# Designing a Minibinder against Bacterial Cytidine Deaminase

The binder covers a compact patch of the target, where a short helical stretch carrying aromatic, basic and proline residues lies beside two loops. One loop combines a negative charge with a glycine and greasy side chains; the other contributes a proline. The target is a bacterial cytidine deaminase, an enzyme that converts cytidine to uridine. The binder is a 66-residue helical miniprotein.

Every structure and every verdict below was computed, not measured: designs were judged by how good their interfaces looked in predicted structures.

Target sequence: MNYRDGRHKQNEKTNPVKKINDDNNKTGDNDRNKVVIPEDALIRAAFKILPMAYAPYSHFHVGAALLGKSGNIYTGINIENASYTPTNCAERTAFFKAVSHGEKEFKAIAVCGGRDGIVDSYVFPCGVCRQVMREFCRPEDFIIYIAKSPKDYREYKLKELLPYGFGPEDLK

Starting binder sequence: GLKEKIKRFKKLFKQYLLYVYDMDEEEYKKFVKENFKSIKDMVEWFKKEGYDRVFARYVKELKKLQ

Here is the predicted structure of the unmutated complex.
Amino acid sequence: MNYRDGRHKQNEKTNPVKKINDDNNKTGDNDRNKVVIPEDALIRAAFKILPMAYAPYSHFHVGAALLGKSGNIYTGINIENASYTPTNCAERTAFFKAVSHGEKEFKAIAVCGGRDGIVDSYVFPCGVCRQVMREFCRPEDFIIYIAKSPKDYREYKLKELLPYGFGPEDLK
Amino acid sequence: GLKEKIKRFKKLFKQYLLYVYDMDEEEYKKFVKENFKSIKDMVEWFKKEGYDRVFARYVKELKKLQ
């Protein structure tokens, strides 16, 4: 079987990572402070892990790929429990994995999901998962990709999905 | 039924090839035509991608329904 052969592209000429631009444009806008995220690679990682979801009760699969400040990608799947409450969402699984590996700061997460792992709609994080993001991420900077495919996704900042969220700073 | 489960498996299989292997529709159709004679072959290929432990229950049900 020659399934790796016959792919549409042989080169990796497309580079999602924007080169550093230090021309300090005269407008003083935010271009020099832009975070460059490999969203195509991140979204594809979420789709790659998606079939691994453990969802014997709902059959709703979710895959997530979390990008740390280190550049490492941590994937997660939803892991259901028969008593329901201990069920762990894909996003939380990815965060717990990353934190367990010593990751402290995060840039972005990609999420995809659907019944039986077939993705035909935008699947947003639940409120619990948004609160987990708030614990580890700056709401103004952390980016959430809600993907139907690598070419069809929505981009949000955490503050858009959890406005006025409760964070560590509130527990002085 | 069996027909519906086969349809859903093929949809998942296609999604995986398009999005993980970055195929377009024409590449996908050619790849499938050239490499698989049956749904059983497709199931075995998918298992070799590493999904035999967690995904095995789903695949196992499809095999029982052939």

In the starting model, the binder's helix 1 did most of the work. Its Q15 and Y19 sat over the target's F47, with V119 and P150 nearby, while R8 faced D116. The binder's helix 4 added Y51, V54 and F55 around the target's P51 and M52. Each step below changed the running best, which was replaced only when a variant was predicted to be better.

## The middle of helix 1

Step 1 was Y16W. In the running best, the binder's Y16 packed against the target's P51. The mutation was predicted to be damaging, and Y16 stayed. W16 still met P51 and also reached the target's K48, so added contact did not bring added affinity in the model. The larger tryptophan may simply fit less well here.

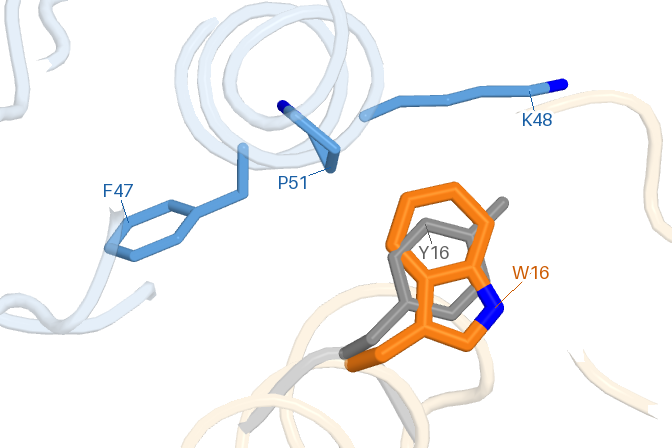
Y16W beside the target's F47, K48 and P51, with the old side chain in gray, the new one in orange and the target's residues in blue. Here and below, any dashes link polar atoms that lie close in one sampled model; the description keeps to bonds found in a majority of the models.

Step 2 was Q15Y. The binder's Q15 lay against the target's F47 and V119, and its side chain hydrogen-bonded to the backbone of G117 and V119. Predicted affinity fell sharply, so Q15 was kept. The model could no longer place the variant reliably, which leaves no new contacts to read. A likely reason is that tyrosine is bulkier and lacks glutamine's amide group.

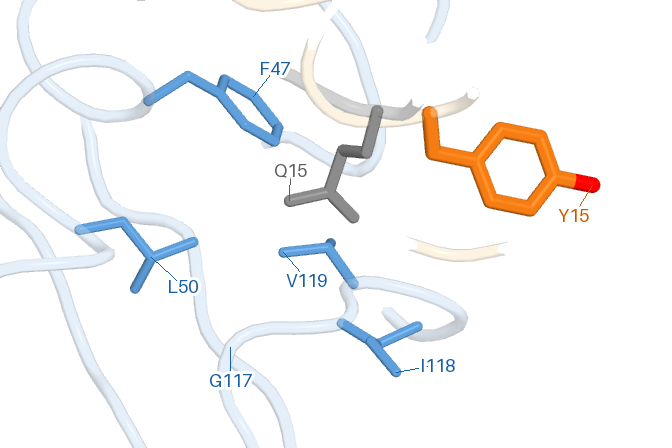
Q15Y, laid onto the earlier design's pose, near the target's F47, L50, G117, I118 and V119.

Step 3 was Y19D. The ring of the binder's Y19 rested on the target's F47, S149 and P150, while its backbone hydrogen-bonded to R44. This mutation was predicted to be severely damaging and was dropped. D19 kept the same listed partners, though the pose moved: Q15 gained I118 and Y16 lost P51. Perhaps a small, charged side chain is a poor substitute for an aromatic one beside F47 and P150.

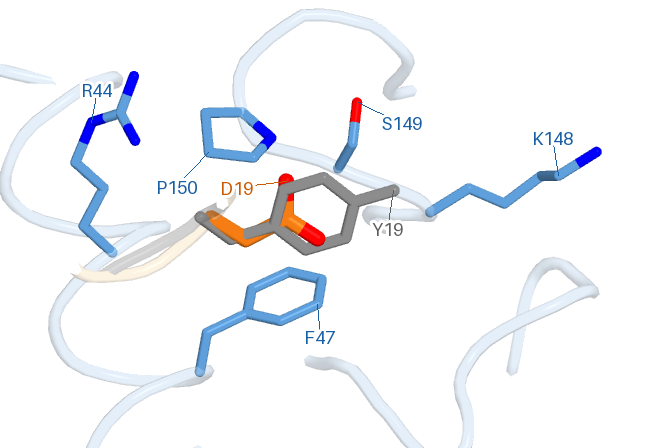
Y19D near the target's R44, F47, K148, S149 and P150.

## Helix 4 and the ends of helix 1

Step 4 was F55L, on helix 4, where the binder's F55 packed against the target's P51. The mutation was predicted to be advantageous, and L55 was carried forward. Yet L55 itself had no lasting contact with the target. The neighboring V54 picked up the target's H61, while Y16 let go of P51. These contacts do not explain the gain.

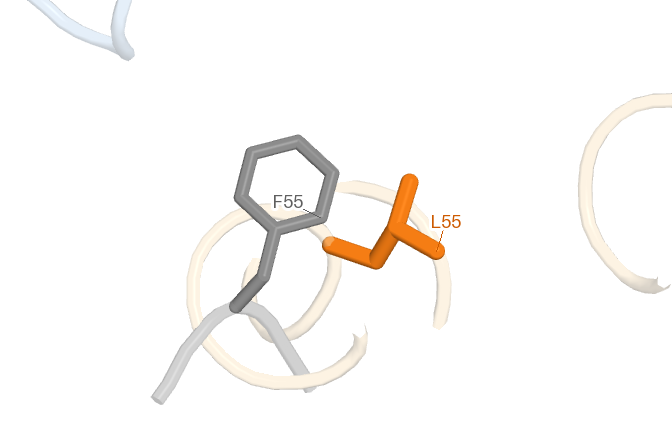
F55L, with the old binder laid onto the new pose.

Step 5 combined R8K, D41E and W45F. The binder's R8, near the start of helix 1, formed a salt bridge with the target's D116, packed on I118 and hydrogen-bonded to the backbone of R115. D41 and W45, on helix 3, had no steady target contact in the running best. Together the mutations lowered predicted affinity, and none was kept. K8 preserved the salt bridge but lost the other two interactions, a plausible cost, although the three changes cannot be separated.

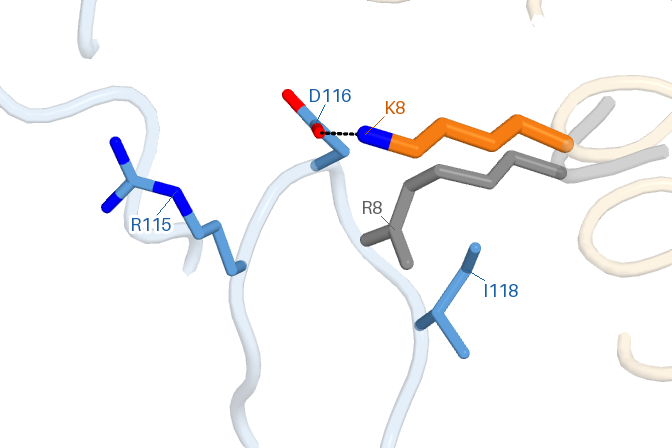
R8K near the target's R115, D116 and I118.

Step 6 combined Y21L and D22G, where helix 1 gives way to a loop. The binder's Y21 made no steady contact; D22 packed against the target's R44 and formed a salt bridge with it. The pair was predicted to be tolerated, with affinity essentially unchanged, so the running best stood. G22 only grazed R44, but the backbone of the binder's L18 gained a hydrogen bond to that same residue. That bond may have offset the lost salt bridge.

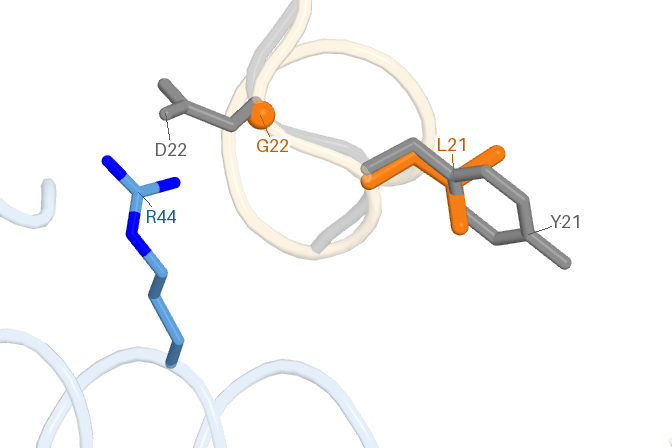
D22G and Y21L near the target's R44.

Step 7 combined L12N and V54W. The binder's L12 packed on the target's G117, and V54 on P51 and H61. Predicted affinity dropped heavily, and both mutations were discarded. N12 hydrogen-bonded to the backbone of D116 and touched I118; W54 kept P51 but lost H61. Y16 regained P51, while R53 and R57 lost their packing on the target's Y54 and H59. Exchanging a greasy leucine for a polar asparagine may have hurt, but the tryptophan's share is unknown.

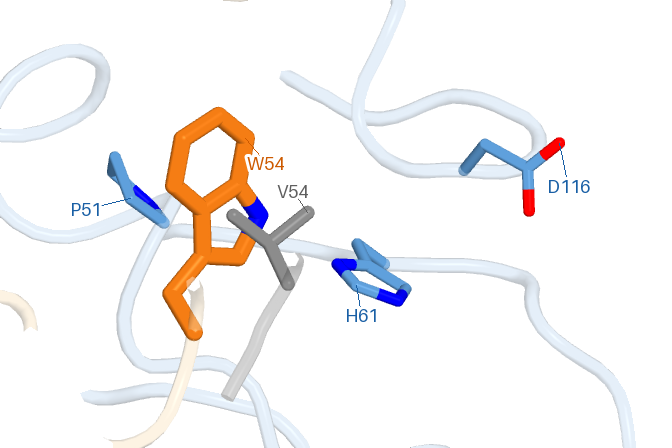
V54W near the target's P51, H61 and D116.

Step 8 combined R8W, Y21L and D22G. As before, R8 held D116, I118 and the backbone of R115, D22 held R44, and Y21 held nothing steadily. This time predicted affinity rose, and all three mutations entered the running best. W8 packed on I118 and hydrogen-bonded to the backbone of D116. The pose shifted: L12 moved from G117 to P51 and I118, L18 gained its backbone bond to R44, and R53 lost contacts with M52 and Y54. Since Y21L and D22G had been neutral as a pair, the gain points to R8W, perhaps because a large aromatic suits the greasy I118.

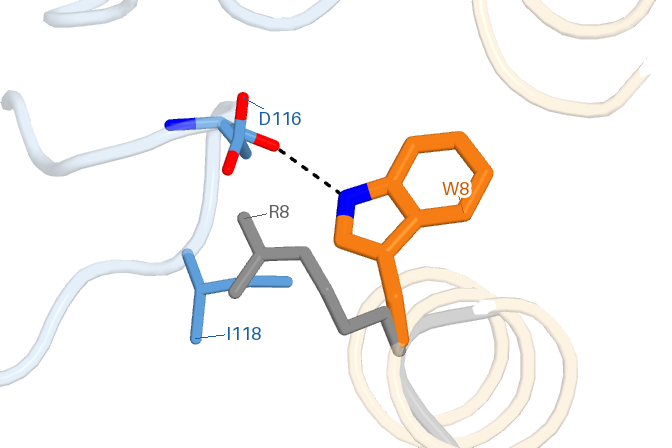
R8W near the target's D116 and I118, with the old binder laid onto the new pose.

## The helix 1 turn and the outer part of helix 4

Step 9 combined L21G and E27Q. Neither L21 nor E27, which lies on the binder's helix 2, had a steady target contact. The change was predicted to be neutral, so the running best was retained. G21 lightly touched the target's P16 and V17. In a shifted pose, W8 gained D116, L12 exchanged P51 for G117, Y16 gained V17 and V54 lost M52. The result fits two positions that contribute little directly.

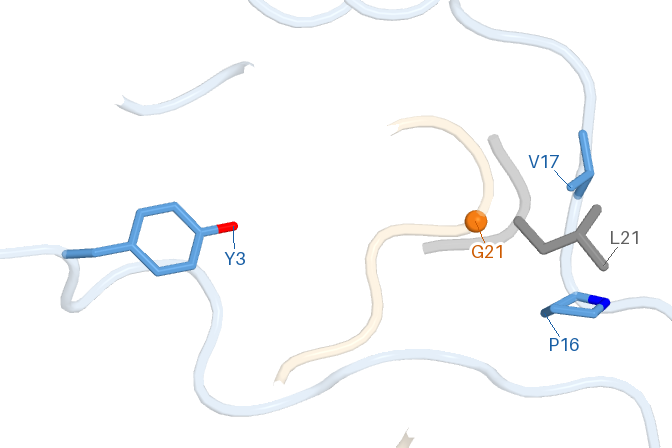
L21G near the target's Y3, P16 and V17.

Step 10 combined L55F and A56E on helix 4, restoring the original phenylalanine at position 55. Neither L55 nor A56 touched the target steadily. The pair was predicted to be advantageous and became part of the running best. F55 and E56 also lacked steady contacts, and V54 lost M52. The interface offers no explanation, and the two mutations cannot be credited separately.

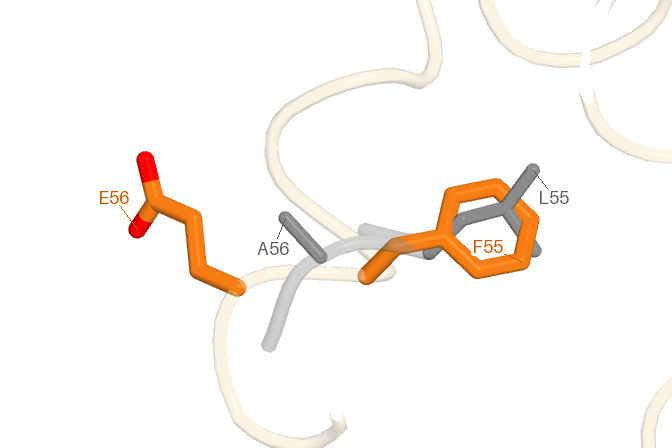
L55F and A56E on the binder's helix 4.

Step 11 was V59I, at a binder position without steady target contact. It was predicted to be damaging, and V59 remained. I59 made no steady contact either, so the interface does not account for the loss.

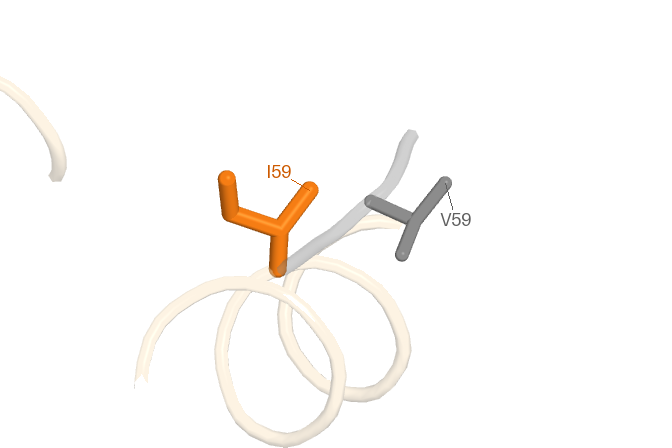
V59I, with the old binder laid onto the new pose.

## The F47 contact and its surroundings

Step 12 combined Q15I, L21D and E27Q. Q15 still packed on F47 and V119 and bonded to the backbone of G117 and V119; L21 and E27 made no steady contact. Predicted affinity collapsed, and the running best was unchanged. No dependable placement emerged, so new contacts cannot be described. Isoleucine cannot replace glutamine's side-chain hydrogen bonds, a likely problem, though L21D may also have contributed.

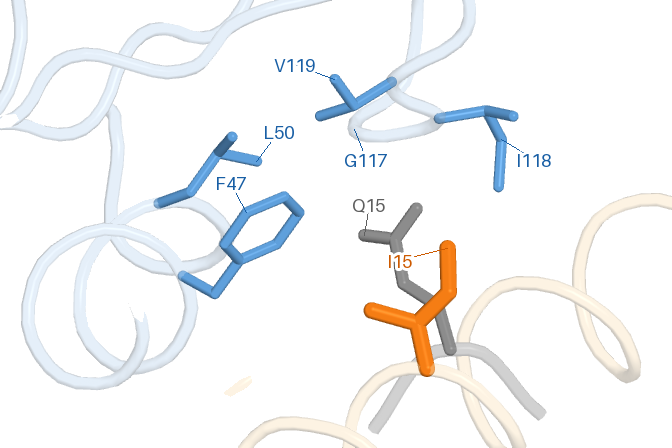
Q15I near the target's F47, L50, G117, I118 and V119.

Step 13 combined K11S, Y19D and E27W. The binder's K11 packed on the target's I118, Y19 held its usual place by F47, S149 and P150, and E27 had no steady partner. The set was predicted to be strongly damaging and was rejected. S11 still touched I118, D19 kept Y19's listed contacts, and W27 found none. Y19D had already failed alone, so its loss of the aromatic ring is the likeliest cause; the other two remain unresolved.

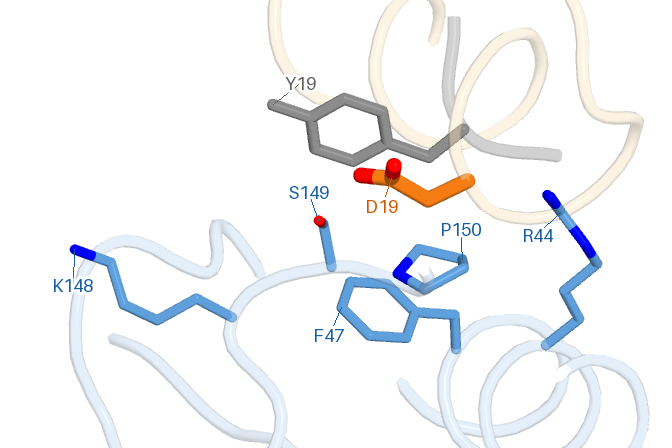
Y19D near the target's R44, F47, K148, S149 and P150.

Step 14 was E27F, again at a position with no steady target contact. Predicted affinity fell, and E27 was kept. F27 made no steady contact, leaving the reason open.

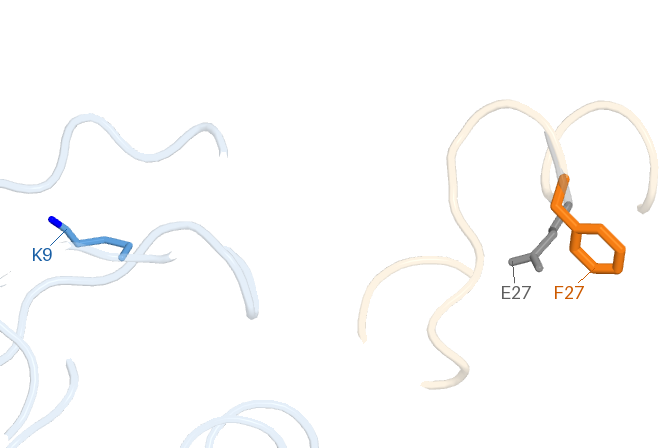
E27F near the target's K9.

Step 15 combined L18M, R53H and Y58F. L18 gave a backbone hydrogen bond to R44; R53 packed on the target's M52 and its side chain bonded to that residue's backbone; Y58 grazed D116. Together they were predicted to be damaging, so none was adopted. M18 kept the backbone bond and H53 kept the packing, but H53 lost its hydrogen bond and F58 lost its light touch. The shorter histidine may be partly responsible, though the trio was not separated.

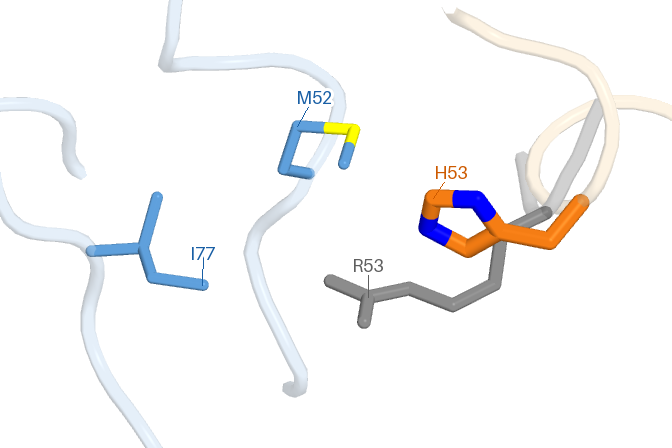
R53H near the target's M52 and I77.

Step 16 was Y19W, which tested a larger aromatic against F47, S149 and P150. The prediction was severely damaging, and Y19 stayed. W19 retained every listed contact, including the backbone bond to R44. Elsewhere, L12 exchanged P51 for G117, and R57 packed on H59 but came near the like-charged R115. Tryptophan may be too large for this site.

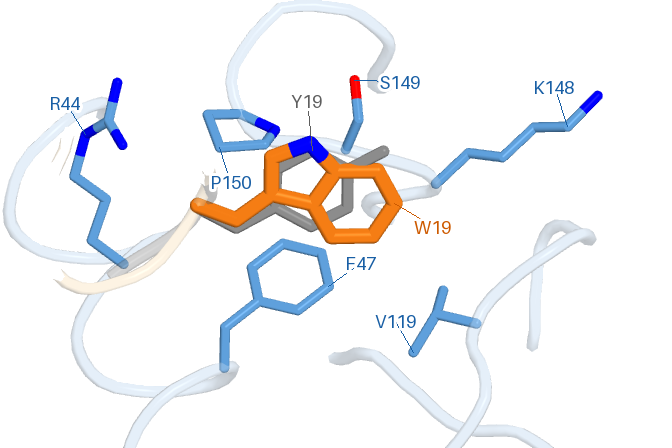
Y19W near the target's R44, F47, V119, K148, S149 and P150.

Step 17 combined Q15M, E27D and Y51Q. Q15 held F47, V119 and its two backbone partners; E27 held nothing steadily; Y51 packed on P51 and M52 and bonded to the backbone of K48. Predicted affinity fell steeply, and all three were set aside. M15 packed on F47, I118 and V119 but lost both hydrogen bonds. Q51 kept the bond to K48 but lost M52. V54 gained H61 and a backbone bond to P51, while L12 exchanged P51 for G117. Losing Q15's polar group is a likely contributor, not an isolated cause.

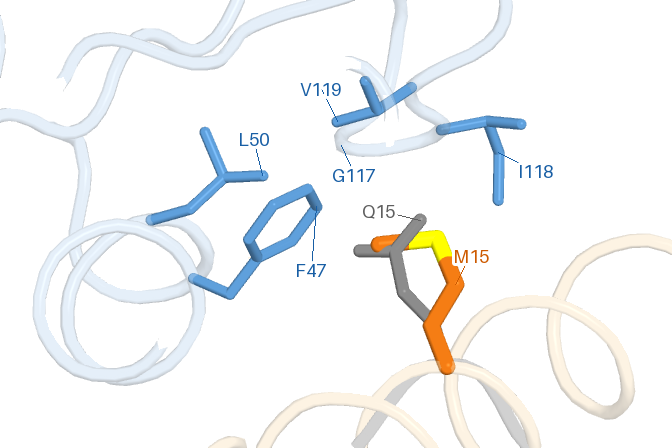
Q15M near the target's F47, L50, G117, I118 and V119.

## The resulting interface

The overall best was the design reached at step 10. It differs from the start by R8W, Y21L, D22G and A56E, with F55 back in its original form. Its predicted affinity is far above that of the starting design.

Final binder sequence: GLKEKIKWFKKLFKQYLLYVLGMDEEEYKKFVKENFKSIKDMVEWFKKEGYDRVFERYVKELKKLQ

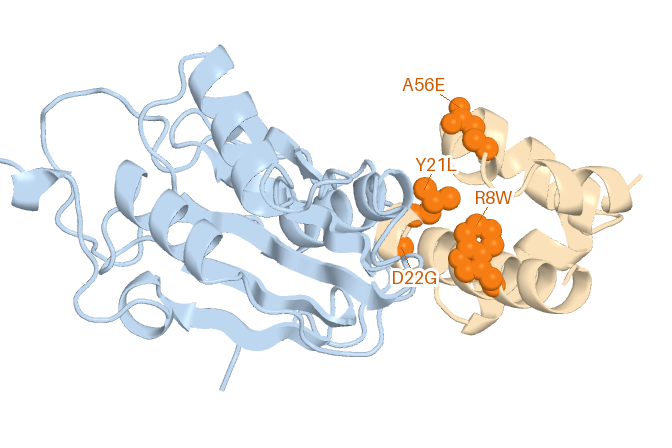
The whole final complex, with the target in pale blue, the binder in pale orange and the side chains that differ from the start as orange spheres.

## What this target wants from a binder

The predictions favor a helix whose center carries glutamine at position 15 and tyrosine at position 19. Q15 combines packing on the target's F47 and V119 with side-chain hydrogen bonds to the backbone of G117 and V119. Tyrosine alone failed there; isoleucine and methionine failed in company. At position 19, both a small charged residue and a larger aromatic were strongly disfavored, even though the listed contacts survived. Contact alone is therefore a weak guide.

Near the start of the helix, a large aromatic at position 8 is favored beside D116 and I118. Greasy L12 is worth keeping, though its replacement was tested only alongside V54W. Y16 is preferred to tryptophan. At the far end, the salt bridge from D22 to R44 appears dispensable in this setting.

On helix 4, the final model keeps Y51, R53 and V54 around K48, P51 and M52. Changes to them came only in mixed, unfavorable sets, so caution is wiser than a firm rule. Positions 55, 56, 27 and 59 teach a different lesson: residues without steady target contact can still shift the prediction. There, E27F and V59I are best avoided, while F55 with E56 is favored as a pair for reasons the interface does not reveal.